# Substitutions in a minibinder for small ribosomal subunit protein uS19

Target, small ribosomal subunit protein uS19: MPRSIKKGPFVDNHLIKKVEKAVAGNDKRPIKTWSRRSMIVPEMVGLTIAVHNGRLHVPVYVTENMVGYKLGEFAATRTFRGHSGDRKAKGAEESKASE

Starting minibinder: GLERKLEKAEREFRKLDKRYSDARLKQYMDIADARYAENERAYREARGDRRRRRKIKRRMAIAKEFKAAAKEVAEVKEEWREYIARLKRLIAAQ

Modelled complex:
Amino acid sequence: MPRSIKKGPFVDNHLIKKVEKAVAGNDKRPIKTWSRRSMIVPEMVGLTIAVHNGRLHVPVYVTENMVGYKLGEFAATRTFRGHSGDRKAKGAEESKASE
Amino acid sequence: GLERKLEKAEREFRKLDKRYSDARLKQYMDIADARYAENERAYREARGDRRRRRKIKRRMAIAKEFKAAAKEVAEVKEEWREYIARLKRLIAAQ
């Protein structure tokens, strides 16, 4: 009996289900996800995916040039952001990373 | 029996194939190859820029991971095809 692909090797199942539903319903509202590890696939182009960066969901409007990369690349972690909600951790981490 | 196993296997394969059609998997592999090639060229053009080269190397690794993931799905689909074919042969031999 063959093995199963339950997680999906490049898009988490919970995310791809949301994408397919949004495309089918022509729903342009942002899709929230914690899945920074998911790859960006062509089906996502034209959607806005709000990717969690450890503190809040960063809206990412998906373009063709993003296909083939991971969502997390476009939602920087808070450790490298400054003070305006998204940037406070950036300043602190840059000081440490100078080691 | 064998017939019930076959029906179940065909249902599972249809779900997998709907999510990851052969055409979709080929598209993913072609995109991964394009991203790898784009970043390989960018890497050569970024000679002397260590920070940019590290970022480009991460992107090349991601492209390889994307292709490997698509290949793994294609391999699992082939395993299901072989299993279904075997069940059909066993049923025909009854």

All structures and binding effects described here were computed, and none were measured.

## Round 1: W80Y

For binding to the target, W80Y was predicted to be neutral. In the binder's third helix, W80 lay against target P2 and hydrogen-bonded to the backbone of target R3. Tyrosine kept the proline contact but lost the hydrogen bond, and binder E72 lost its salt bridge to R3. Neither polar link appeared essential, and the starting design remained the best design so far.

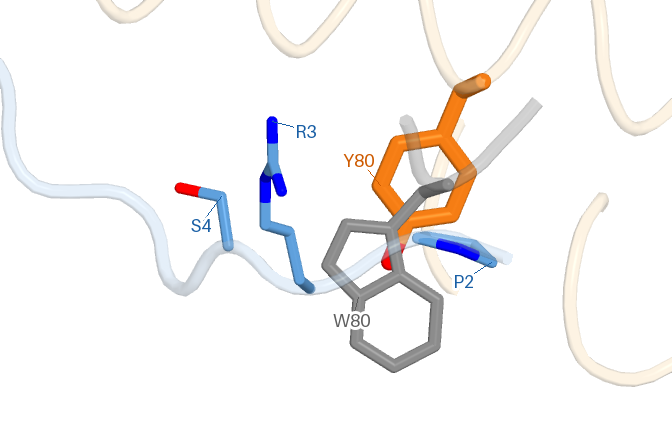
W80Y beside target P2, R3 and S4, with the old side chain in gray, the new one in orange and the target's residues in blue. Dashes in these pictures mark polar contacts in a single prediction; a bond that most other predictions lack is treated as absent in the text.

## Round 2: I62T

The call for I62T was that predicted binding went up sharply. Isoleucine at this third-helix position touched target K70, whereas threonine touched both K70 and Y69. Binder R35 also gained a hydrogen bond to the backbone of target N65. The smaller, more polar side chain may have let the helix settle more comfortably against this loop of the target. I62T was carried forward.

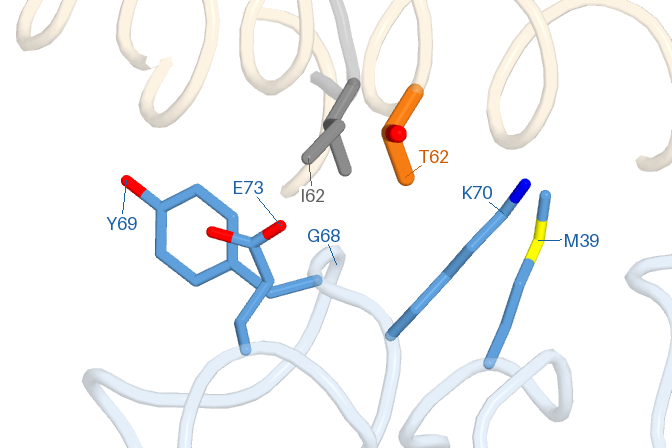
I62T with target M39, G68, Y69, K70 and E73.

## Round 3: A63Q

With A63Q, the model expected binding to fall. Binder A63, the next residue along the helix, only grazed target G68. Glutamine formed a hydrogen bond to the backbone of that glycine, so the contacts alone did not explain the decline. Confining a long, flexible polar side chain and stripping away its water may have cost more than the bond returned. Alanine was retained.

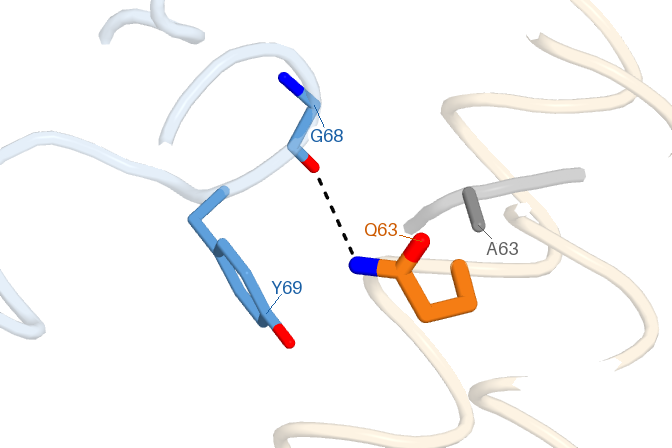
A63Q near target G68 and Y69.

## Round 4: R35F

Once the binder carried R35F, its complex with the target was predicted to form far less readily. From the second helix, R35 had hydrogen-bonded to the backbone of target E64, N65 and V67 while resting against N65 and Y69.

The variant could not be placed reliably on the target, so its contacts were unknown. Arginine can donate hydrogen bonds to several backbone carbonyls at once, which a phenyl ring cannot do, and losing that anchor was a plausible cause. The substitution was dropped.

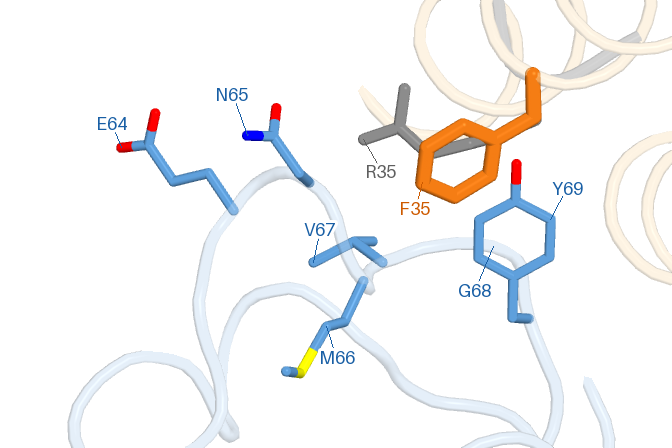
R35F, with the variant laid onto the earlier design's pose, beside target E64, N65, M66, V67, G68 and Y69.

## Round 5: A63V

In terms of predicted binding, A63V was beneficial. Where the binder's alanine had only brushed target G68, valine sat against target Y69. On the second helix, binder Y28 added a close contact with target E43, and binder I31 picked one up with target P42.

Taken with round 3, this suggested that position 63 suited a compact nonpolar group that could meet the tyrosine, rather than a long polar one. The best design so far now carried I62T and A63V.

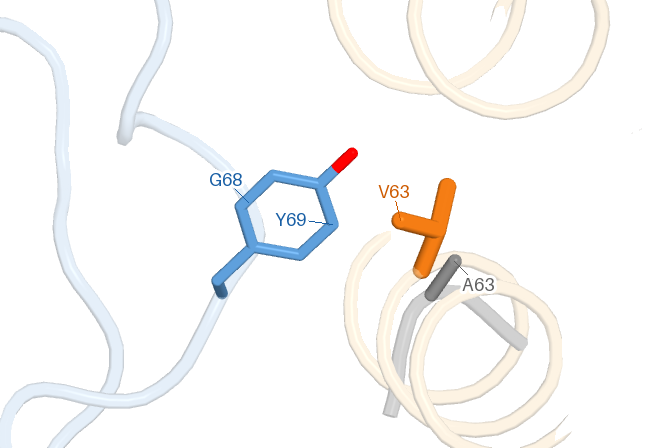
A63V next to target G68 and Y69.

## Round 6: R86V

For R86V, the computed verdict was that binding stayed flat. Position 86 lay toward the end of the binder's third helix, and neither arginine nor valine made a lasting contact with the target. Removing the charge there left the interface apparently undisturbed, and the substitution was not kept.

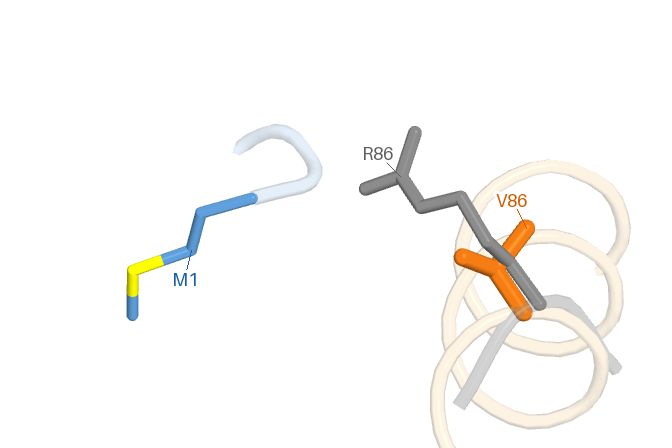
R86V shown with target M1.

## Round 7: F66Y

The model expected binding to fall steeply with F66Y. Binder F66, on the third helix, sat among target P9, M39, V41 and G68, a largely nonpolar patch. Tyrosine kept its contacts with P9, M39 and G68 but no longer met V41, and binder V73 came away from target K6.

The added hydroxyl found no hydrogen-bond partner on the target. It probably displaced the ring from its seat or was costly to bury. F66 stayed.

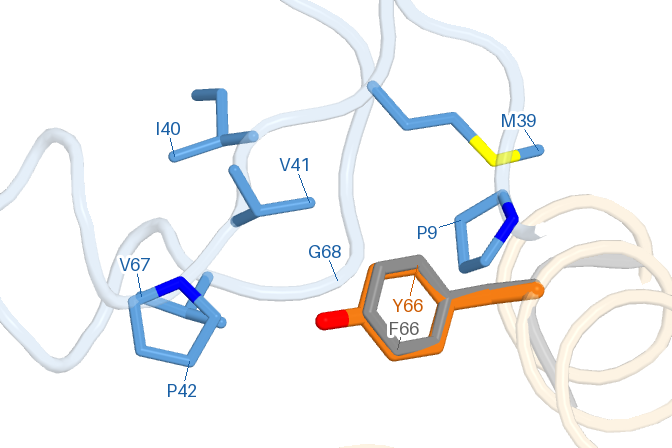
F66Y among target P9, M39, I40, V41, P42, V67 and G68.

## Round 8: F66K

With F66K in the binder, the complex was predicted to form much less readily. The binder shifted on the target. Of the phenylalanine's partners, lysine kept only M39, instead touching target F10 and K70 and hydrogen-bonding to the backbone of target R37.

Binder Y20 moved from target K7 to P9, binder L25 met target F10, and binder R24 gave up its close fit against target E43 while gaining a salt bridge to target E20. These new contacts did not compensate. As with tyrosine, the nonpolar patch seemed to accommodate a polar tip poorly, and the substitution was discarded.

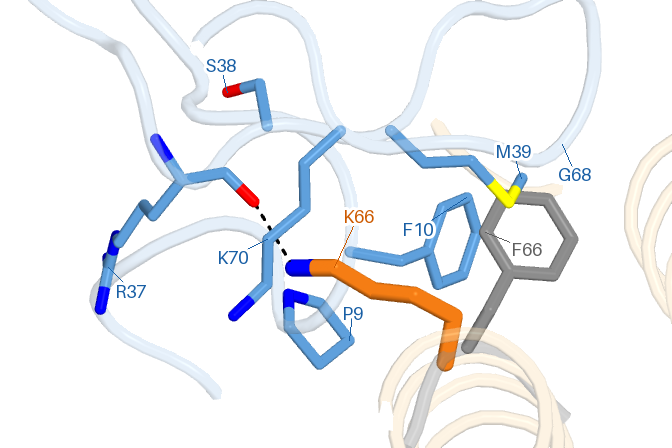
F66K with target P9, F10, R37, S38, M39, G68 and K70.

## Round 9: Y83D

As far as modelled binding went, Y83D was neutral. Late in the binder's third helix, Y83 rested on target M1 and P2, and aspartate reached only P2. Trading a large ring for a small acid with so little effect suggested that the contact with the target's first residue contributed little. The best design so far was unchanged.

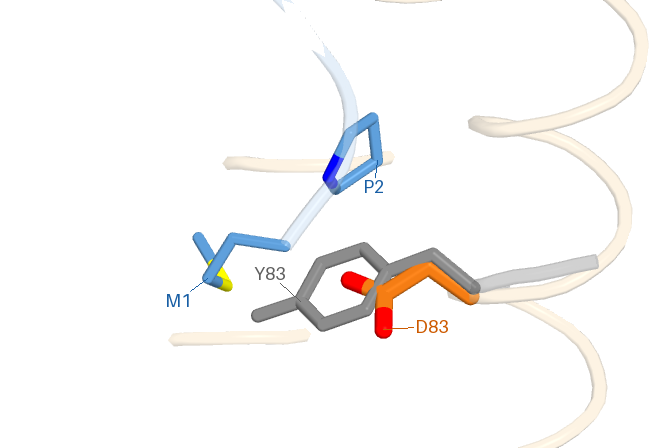
Y83D beside target M1 and P2.

## Round 10: R24Q

The prediction for R24Q was that binding remained level. On the binder's second helix, R24 lay against target E43 and formed a salt bridge with it. Glutamine replaced this with a hydrogen bond to the same glutamate, while binder I31 lost touch with target P42. A neutral donor seemed to serve about as well as a positive charge here, and R24 was left in place.

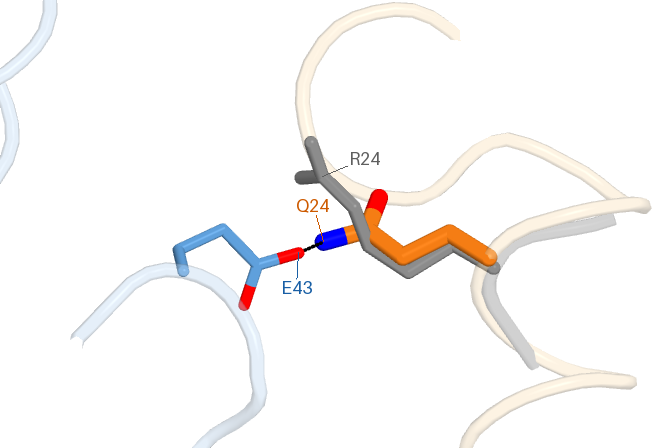
R24Q with target E43.

## Round 11: E79K

For E79K, binding was expected to hold. Binder E79, in the third helix, touched target P2 and paired with target R3. Lysine preserved the P2 contact, but the salt bridges from both binder positions 79 and 72 to R3 disappeared.

Tolerance of a full charge reversal implied that these pairings were worth little, as is common for salt bridges exposed to water near a chain end. E79K was not adopted.

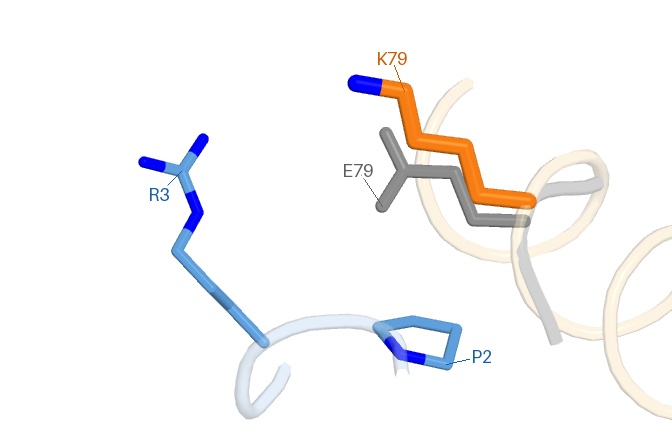
E79K near target P2 and R3.

## Round 12: K55Y

After K55Y, the complex was predicted to form about as readily as before. Binder K55, early in the third helix, made only glancing contact with target E73, whereas tyrosine hydrogen-bonded to it. That glutamate already had a salt bridge with binder R59, and an extra bond at the edge of the interface may have done little more than replace one to water. Lysine was retained.

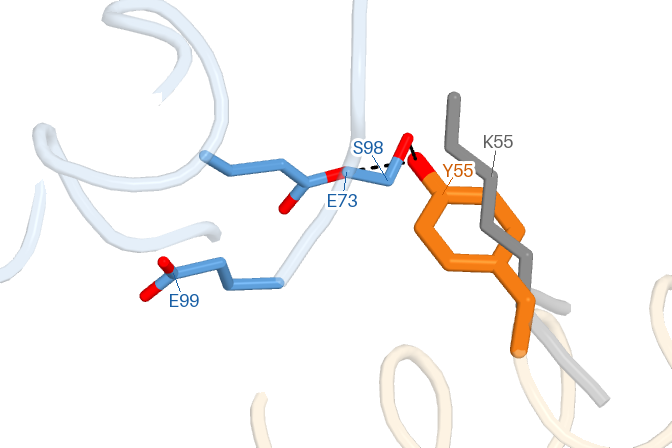
K55Y with target E73, S98 and E99.

## Round 13: W80S

W80S was computed to be neutral for binding. Serine kept neither the tryptophan's contact with target P2 nor its hydrogen bond to the backbone of target R3, and it found no consistent partner elsewhere on the target. Together with W80Y, this indicated that binder position 80 did not need a ring at all. The best design so far still kept W80.

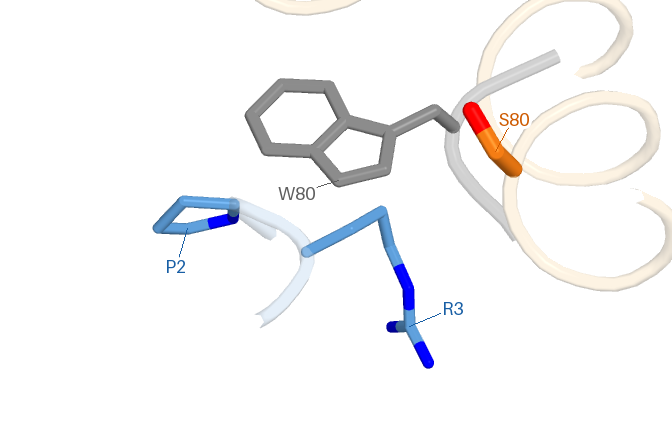
W80S beside target P2 and R3.

## Round 14: Y28S

The call on Y28S was that modelled binding went down. From the binder's second helix, Y28 spread across target P9, V41, P42 and E43 and hydrogen-bonded to E43. Serine only skimmed P42. Binder I31 also lost target P42, and binder V73 lost target K6.

Serine offered a hydroxyl too, but apparently lacked both the reach to meet the glutamate and the surface to cover the nonpolar residues. Y28 stayed.

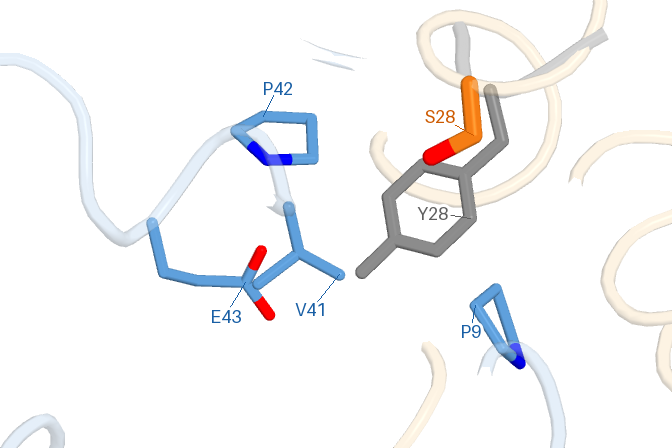
Y28S with target P9, V41, P42 and E43.

## Round 15: E75I

The model expected binding to hold steady under E75I. At this third-helix position, glutamate and isoleucine alike made only marginal contact with target R3. Binder V76 gained a contact with target I5, while binder V73 lost one with target K6. The position seemed too peripheral for its charge to matter, and the substitution was not carried forward.

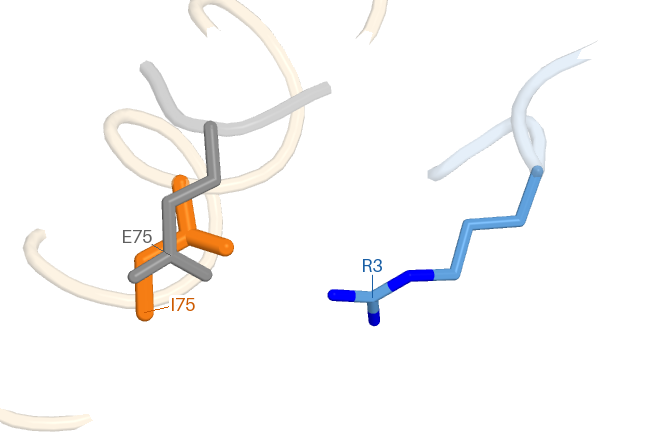
E75I near target R3.

## Round 16: F66G

With F66G, the complex was predicted to form less readily, a clear decline but a smaller one than with F66Y or F66K. Glycine gave up the ring's contacts with target P9, V41 and G68 and retained only a faint one with M39. Binder Y20 left target K7 and G8 for P9, and binder R19 gained hydrogen bonds to target N13 and the backbone of target V11.

Glycine can also destabilize a helix. Even so, the substitutions at position 66 together suggested that leaving the patch uncovered cost less than presenting it with a hydroxyl or a charge. Phenylalanine was kept.

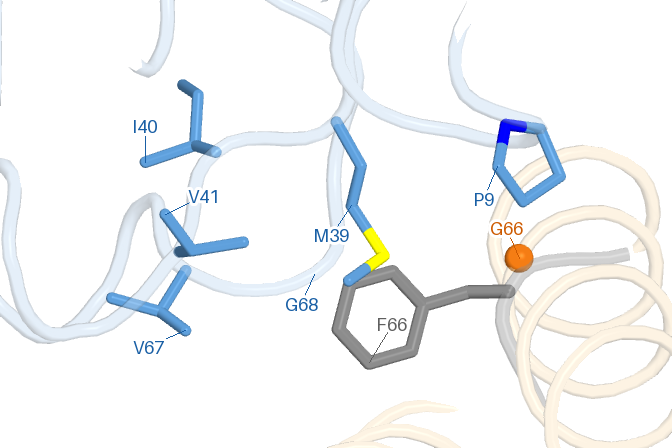
F66G with target P9, M39, I40, V41, V67 and G68.

## The final design

The best design overall came from round 5 and combined I62T with A63V. It was predicted to bind far better than the starting design, and its interface was modelled with confidence.

Final sequence: GLERKLEKAEREFRKLDKRYSDARLKQYMDIADARYAENERAYREARGDRRRRRKIKRRMATVKEFKAAAKEVAEVKEEWREYIARLKRLIAAQ

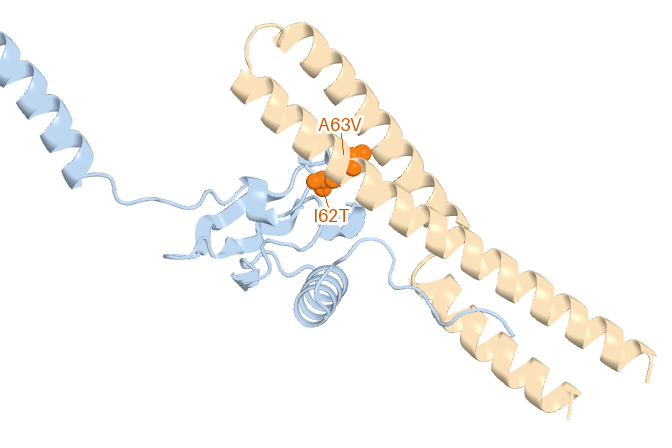
The whole final complex, with the target in pale blue, the binder in pale orange and the side chains that differ from the start as orange spheres.

## What the predictions favored against uS19

The predictions favored a binder that covered the nonpolar patch around target P9, M39, V41 and P42 and fitted closely along target E64 to K70. At binder position 66, phenylalanine outperformed every replacement tried. Position 28 favored tyrosine, with a ring for the patch and a hydroxyl for target E43. Position 35 favored arginine, whose hydrogen bonds reached the backbone of target E64, N65 and V67.

The gains came from small, branched side chains facing target Y69: threonine at binder position 62 and nonpolar valine at 63. Binder Q27, I31, N39, R59 and E65 also contacted this region of the target but were never varied, so their importance remained untested.

Binder positions 24, 55, 75, 79, 80, 83 and 86 tolerated the single substitutions tried, and individual contacts with target M1 to R3 appeared dispensable. The predictions argued against a hydroxyl, a charge or an empty space at binder position 66, a short side chain at 28, a nonpolar ring at 35 and a long polar side chain at 63. A new hydrogen bond alone was no assurance of better predicted binding.